# Varying a nanobody against an actinomycete helix-turn-helix protein

The target was a helix-turn-helix domain-containing protein from Actinomycetes, possibly just one domain of it.

Target sequence: MAITTSNTESPLSQGALLTPGEVAVLFRVDPKTVTRWAQAGKLSAVRTLGGHRRFHEAEVRQLLQGVPQQRVGE

Starting nanobody (VHH): QLQLVESGGGLVQAGGSMRLSCAASGFADIIYIGWHRQAPGKQRELVAKILGTGLFYDDSVKGRFTISRDNTKNTVYLQMNSLKVEDTAVYYCAALADEPDSLVYYWGQGTQVTVSS

Co-folded model of the target and the binder:
Amino acid sequence: MAITTSNTESPLSQGALLTPGEVAVLFRVDPKTVTRWAQAGKLSAVRTLGGHRRFHEAEVRQLLQGVPQQRVGE
Amino acid sequence: QLQLVESGGGLVQAGGSMRLSCAASGFADIIYIGWHRQAPGKQRELVAKILGTGLFYDDSVKGRFTISRDNTKNTVYLQMNSLKVEDTAVYYCAALADEPDSLVYYWGQGTQVTVSS
Repeated sequence: MAITTSNTESPLSQGALLTPGEVAVLFRVDPKTVTRWAQAGKLSAVRTLGGHRRFHEAEVRQLLQGVPQQRVGE
Repeated sequence: QLQLVESGGGLVQAGGSMRLSCAASGFADIIYIGWHRQAPGKQRELVAKILGTGLFYDDSVKGRFTISRDNTKNTVYLQMNSLKVEDTAVYYCAALADEPDSLVYYWGQGTQVTVSS
């Protein structure tokens, strides 16, 4: 599924999920890097019944936009 | 630890140009680095960023602002041309870093840009 950056805000009531490949496109990194982040606990992932990782779009968007995870992290 | 230091801000006439610099010191795997701005009474917004080799610009500055990077100095620049009064804001350098335990944002202290008519 293609990730649209021009989102209407419609899917606020449930967390949309992204594949590792979709996350990799957003960060412009190799999908293996996304998997490594998940294995290290740097990015939250859930698994499908087939064992495939999925990532919460809200968390990914916060990281990409520089919106506060608390002003702070600094 | 990563430190970001902005410079280059100041007062400029509308229609003028200005270049901001962000010197990054320390070593981190930087995922993205770029510029945000915050005008008085408004929320901070992304202006431009470098993500890998890709460049992103907010629509309000596209065609007027250029972000670039000097890898030999580990410095990021924002060239601002055709400045407008509405570009007046504090401009912040920001970077997302891939740290051992987390993905961490770093922010500079900000530099004031004031565009007078």

The site combined the target's helical residues F27, W37, L63 and L64 with the loop residues R28, K42 and G66. All structures and binding outcomes here were computed, not measured. Each step mutated the baseline, meaning the best nanobody so far, and only improvements were carried forward.

## 1. L51D+L96M+Y105N

L51 in CDR2 lay against target F27 and R28. In CDR3, L96 touched target L63, and Y105 hydrogen-bonded to the L63 and G66 backbones. After these mutations, the binder was predicted to hold the target more loosely than the baseline. No reliable pose emerged, and no single mutation could be blamed.

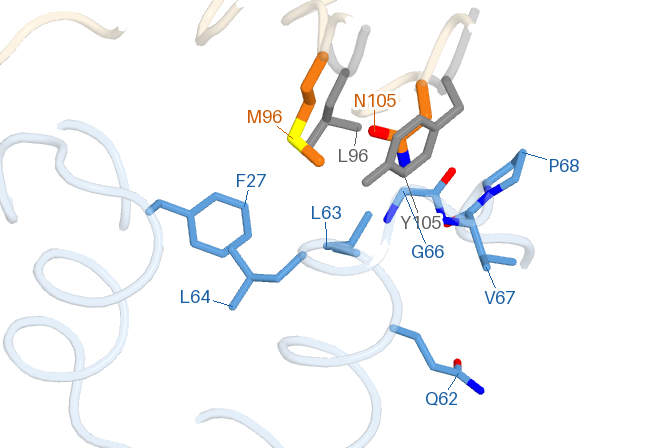
Y105N and L96M near target F27, L63 and G66, with old side chains gray, new ones orange and target residues blue. Only one of the repeated predictions is pictured each time, with dashes for its possible hydrogen bonds; the discussion ignores those that don't recur across predictions.

## 2. I31M

I31 in CDR1 rested on target F27 and W37. The variant's affinity was estimated to be lower than the baseline's. Its pose was uncertain, but flexible methionine may fit those rings less well than branched isoleucine.

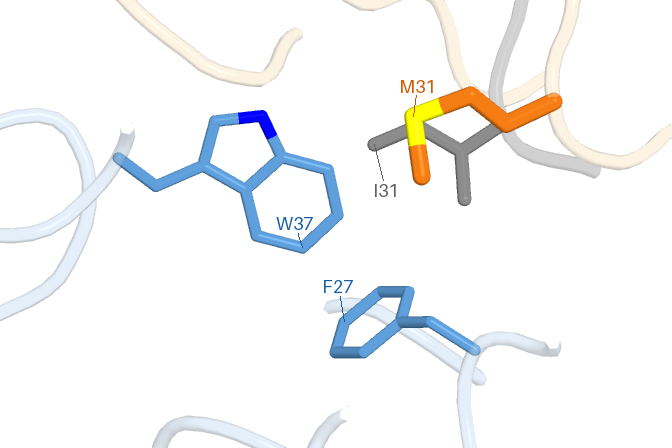
I31M beside target F27 and W37.

## 3. L103W

L103 in CDR3 sat against target W37 and K42. In the model, L103W appeared to leave the nanobody worse at binding. The indole could not be placed reliably and was perhaps too bulky.

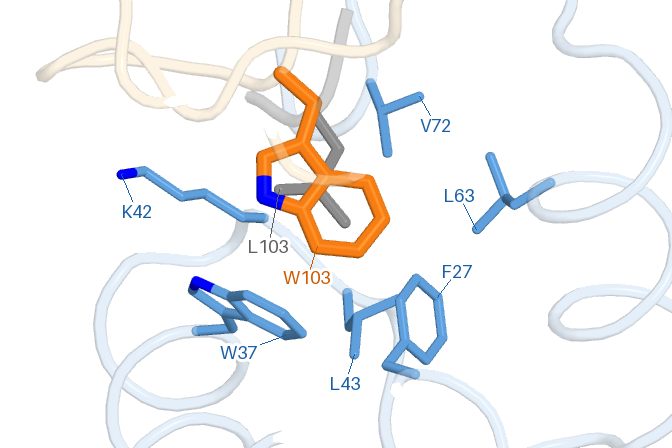
L103W among target W37, K42 and L63.

## 4. L51I

L51 contacted target F27 and R28. Upon L51I, the complex was predicted to form more readily, and this became the baseline. Isoleucine kept both partners, so the gain probably came from shape, its branch lying closer to the backbone.

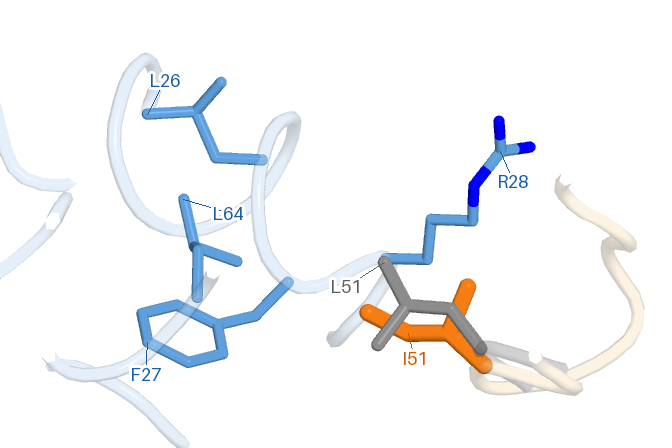
L51I beside target F27 and R28.

## 5. I31Y+P100D+S102E

I31 leaned on target F27 and W37, while P100 and S102 in CDR3 grazed target K42. After the mutations, the modelled grip was far looser than the baseline's. Without a dependable pose, crowding at position 31 could not be separated from changes in CDR3.

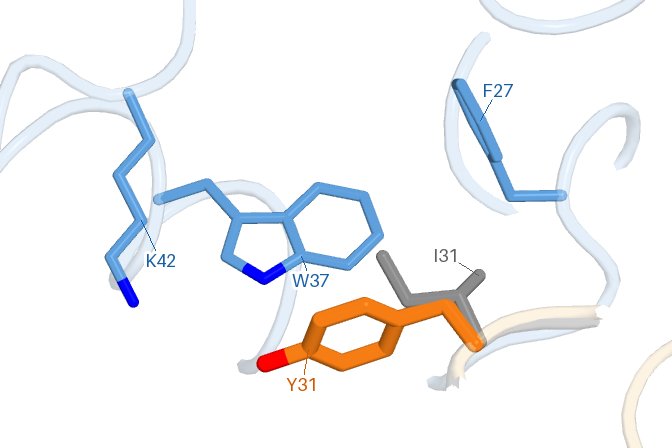
I31Y laid onto the earlier design's pose, with target F27, W37 and K42.

## 6. I51Y

I51 packed against target F27 and R28. The tyrosine variant's affinity was estimated to be far below the baseline's. No convincing complex resulted; the ring presumably overfilled a spot suited to a compact side chain.

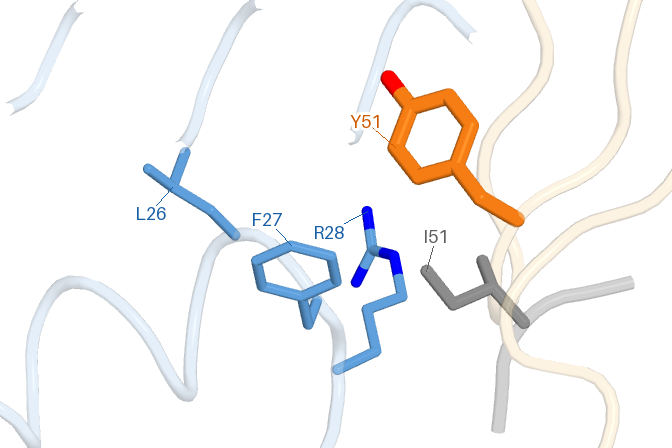
I51Y near target L26, F27 and R28.

## 7. Y105W

Y105 covered target L63 and G66 and hydrogen-bonded to the L63 backbone. In the model, Y105W left the nanobody much worse at binding. The pose was unresolved, possibly because the larger ring lacked room in these surroundings.

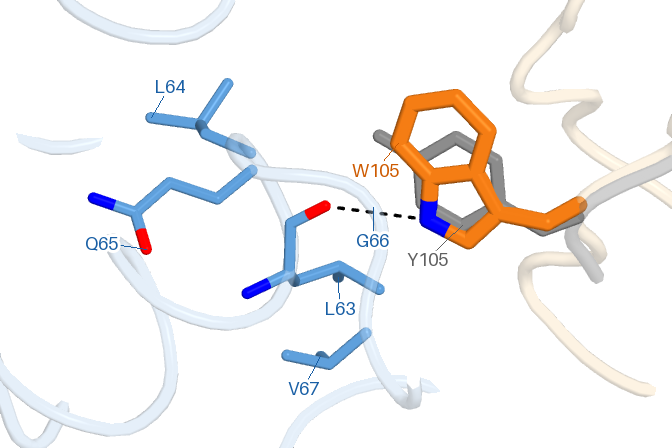
Y105W along target L63 to V67.

## 8. P100G

P100 only brushed target K42. Upon P100G, the complex was predicted to form far less readily. No trustworthy pose remained. So faint a contact hardly explained the loss; more likely, proline's rigidity had helped shape CDR3.

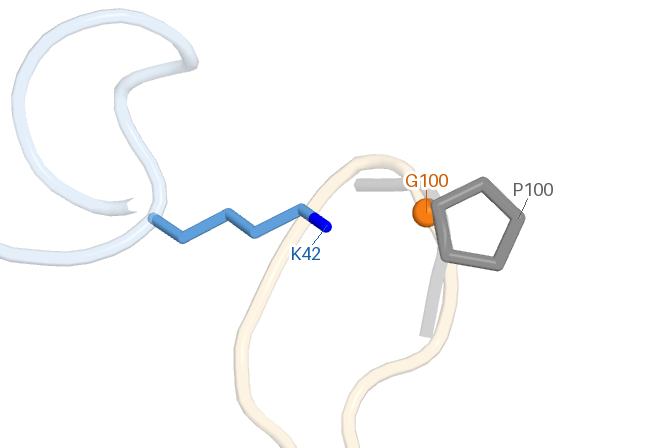
P100G near target K42.

## 9. G54D+Y105W

G54 in CDR2 scarcely reached target R28, and Y105 lay on target L63 and G66. After both mutations, the binder was expected to hold on more loosely than the baseline. W105 kept the packing but lost the hydrogen bond, D54 formed a salt bridge with R28, and binder L96 gained contact with L63. The loss was smaller than with Y105W alone, suggesting that the bridge partly compensated.

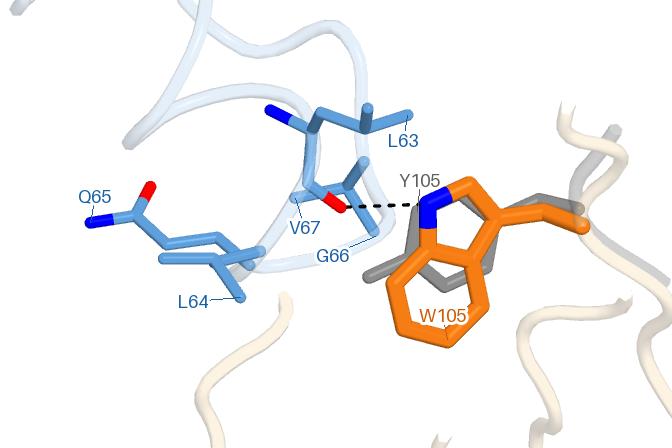
Y105W beside target L63 and G66.

## 10. L103I+Y105N

L103 touched target W37 and K42, and Y105 touched target L63 and G66. The variant's estimated affinity was lower than the baseline's. Neither new side chain could be located confidently, though asparagine plausibly offered too little packing surface.

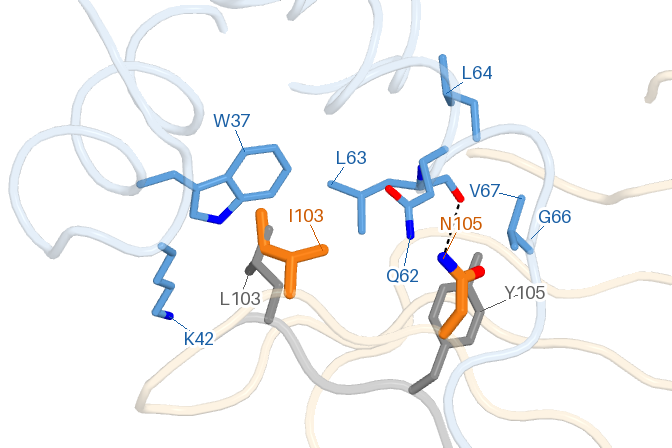
Y105N and L103I with target W37, K42, L63 and G66.

## 11. G54A

G54 made only glancing contact with target R28. In the model, G54A appeared to weaken binding. Alanine packed against R28 and binder L96 gained contact with target L63, so the contacts did not explain the loss.

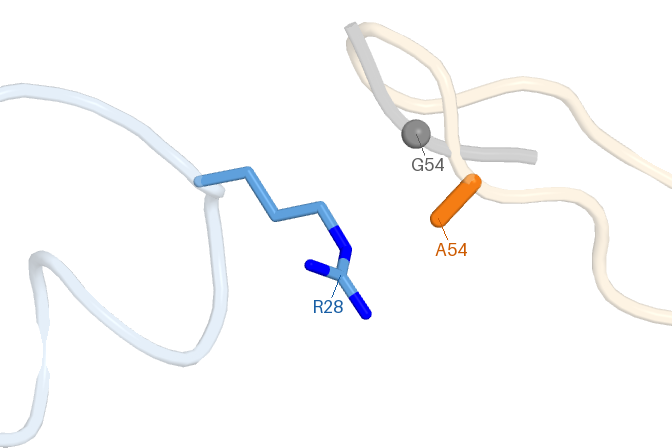
G54A beside target R28.

## 12. Y32I+Y105W

Y32 in CDR1 rested on target L64, Y105 rested on target L63 and G66, and both hydrogen-bonded to the L63 backbone. Upon mutation, the complex was predicted to form more readily, giving a new baseline.

I32 kept the L64 contact without the bond, while W105 bonded to the L63 backbone and covered G66. Binder L96 gained target F27 and L63, and framework R44 reached target P68. Since Y105W alone had fared badly, shrinking residue 32 may have let the indole settle.

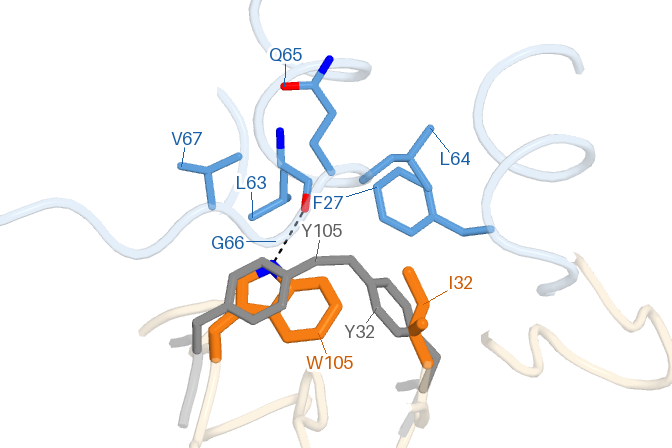
Y105W and Y32I with target F27, L63, L64 and G66.

## 13. G54S+F56Y+A97P

In CDR2, G54 skimmed target R28 and F56 packed against it; A97 in CDR3 had no steady partner. After these mutations, the predicted hold was far looser than the baseline's. The pose was indeterminate. Proline may have distorted CDR3, but it was not tested alone.

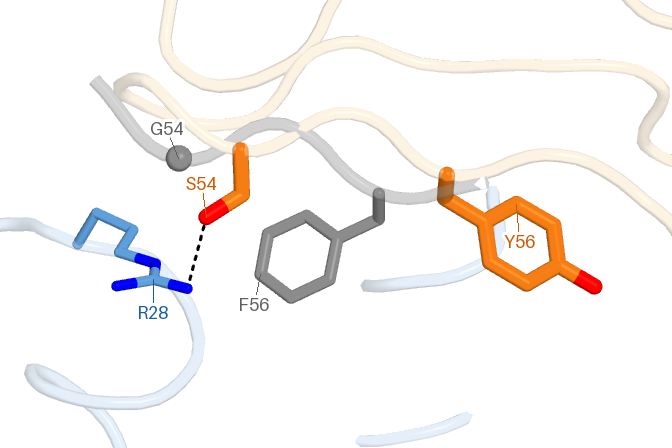
G54S and F56Y around target R28.

## 14. D98V+D101Y

D98 in CDR3 packed against and hydrogen-bonded to target W37 and made a salt bridge with target K42, which D101 grazed. The variant's affinity was estimated to be below the baseline's. V98 merely packed on K42, Y101 brushed target A40 to K42, and packing on target L63 passed from binder L96 to W105. Losing the aspartate's polar bonds seemed the likeliest cost.

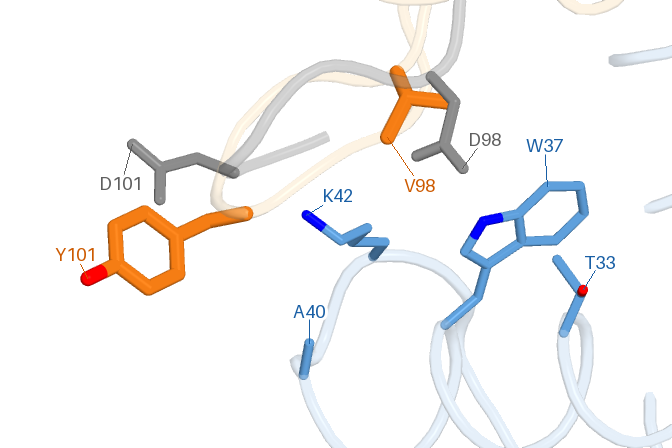
D98V and D101Y near target W37, A40 and K42.

## 15. E99D+P100G

The backbone of E99 in CDR3 hydrogen-bonded to target K42, which P100 barely met. In the model, the pair left the nanobody worse at binding. D99 had no steady contact, D98 lost its packing on target W37, and L103 lost its packing on K42, as might be expected of a slackened loop.

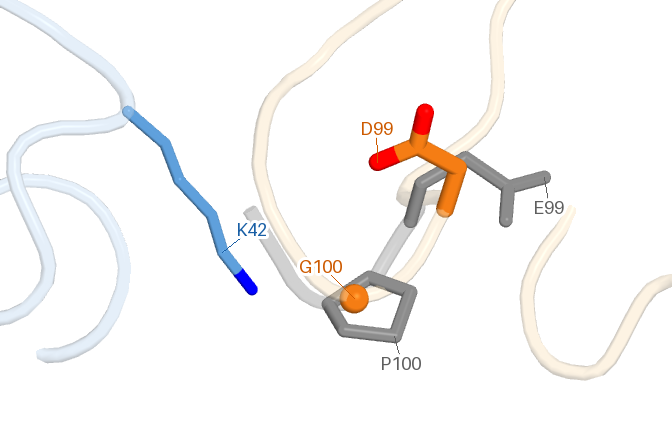
P100G and E99D near target K42.

## 16. I51E+L103F

I51 sat on target F27 and R28, and L103 on target W37, K42 and L63. Upon mutation, the complex was predicted to form much less readily. No clear pose emerged; a charge beside F27, extra bulk at position 103, or both could have been responsible.

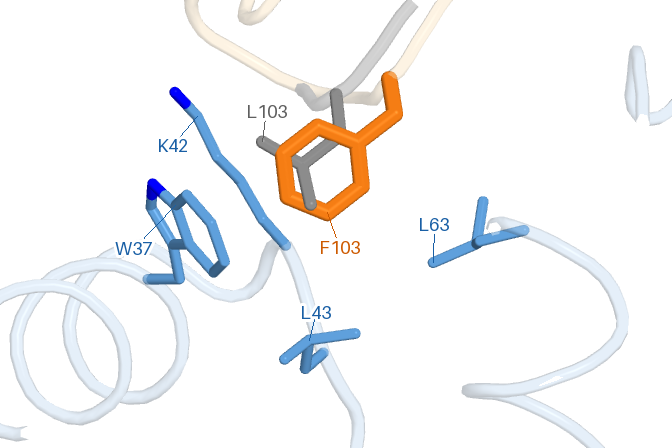
L103F among target W37, K42 and L63.

## 17. K49G+G54R+D101N

K49 in CDR2, G54 and D101 lightly touched target L64, R28 and K42, respectively. After the mutations, the binder was predicted to hold on far more loosely than the baseline. G49 had no steady contact, and R54 lay against R28. Like charges may have repelled, but these modest contact changes did not fully explain the drop.

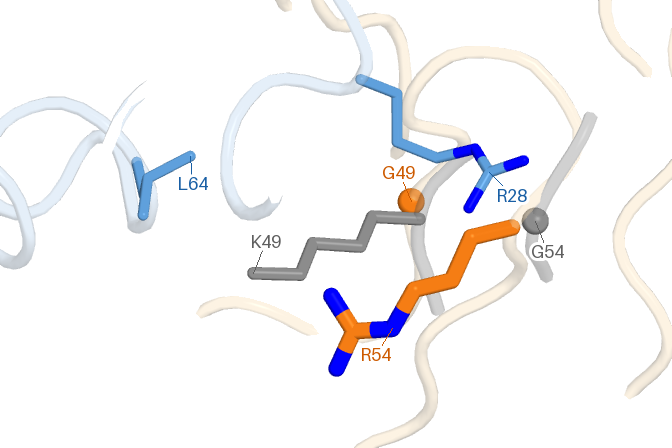
G54R and K49G with target R28 and L64.

## 18. L96I+W105V

L96 contacted target F27 and L63, while W105 covered target G66 and bonded to the L63 backbone. The variant's estimated affinity was far lower than the baseline's. Its placement was unreliable. Valine's small side chain cannot hydrogen-bond, which may have mattered, although L96I could also have contributed.

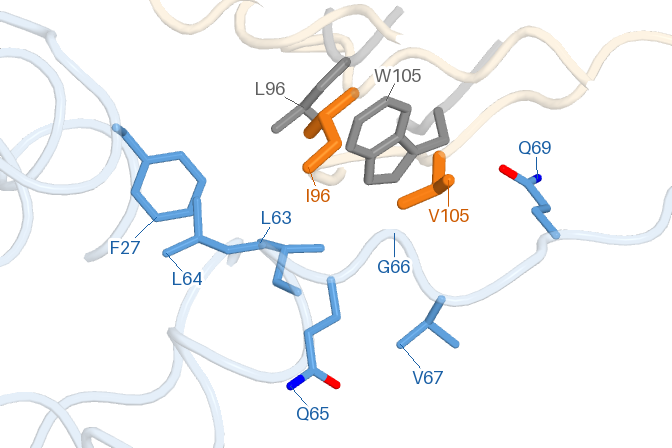
W105V and L96I near target F27, L63 and G66.

## 19. G54D+E99T+S102A

G54 grazed target R28, E99's backbone bonded to target K42, and S102 brushed that lysine. In the model, these mutations left the nanobody better at binding, and all were kept. D54 formed a salt bridge with R28, while T99 and A102 preserved the earlier contacts. The bridge was a plausible cause, consistent with step 9, but was not isolated here.

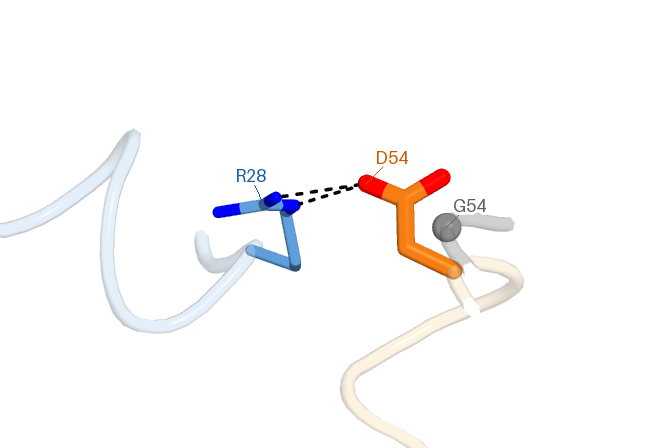
G54D beside target R28.

## The best design

The best design carried Y32I+L51I+G54D+E99T+S102A+Y105W. It was predicted to bind far better than the start, with a confidently modelled interface.

Final sequence: QLQLVESGGGLVQAGGSMRLSCAASGFADIIIIGWHRQAPGKQRELVAKIIGTDLFYDDSVKGRFTISRDNTKNTVYLQMNSLKVEDTAVYYCAALADTPDALVWYWGQGTQVTVSS

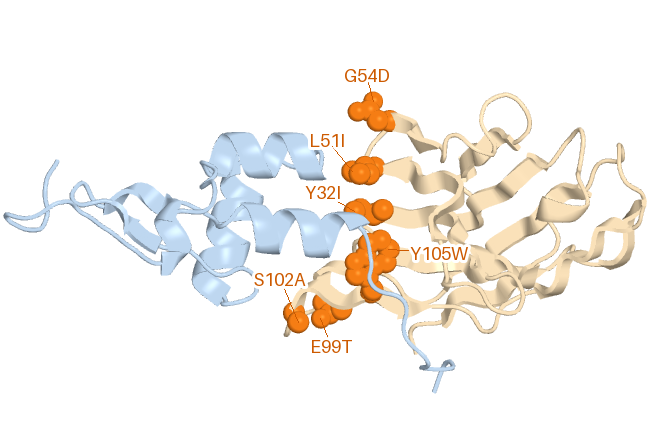
The whole final complex, with the target pale blue, the binder pale orange and side chains differing from the start as orange spheres.

## What this target wants

The predictions favored branched aliphatic side chains against the target's hydrophobic patch: binder I31 on F27 and W37, I51 on F27 and R28, L96 on F27 and L63, and L103 on W37, K42 and L63. Binder position 105 did best with an aromatic that could hydrogen-bond to the target L63 backbone, with tryptophan favored only alongside I32.

Around that patch, they favored aspartates facing the target's basic residues, D98 with K42 and D54 with R28. Binder K49 added a hydrogen bond to the target L64 backbone, and residue 99 bonded to target K42 through its own backbone.

The predictions argued against methionine at binder position 31, aromatics at 51 or 103, alanine at 54 and glycine in place of P100. Less certainly, since these came only in combinations, they disfavored acids at 51, arginine at 54, small residues at 105 and the loss of K49 or D98.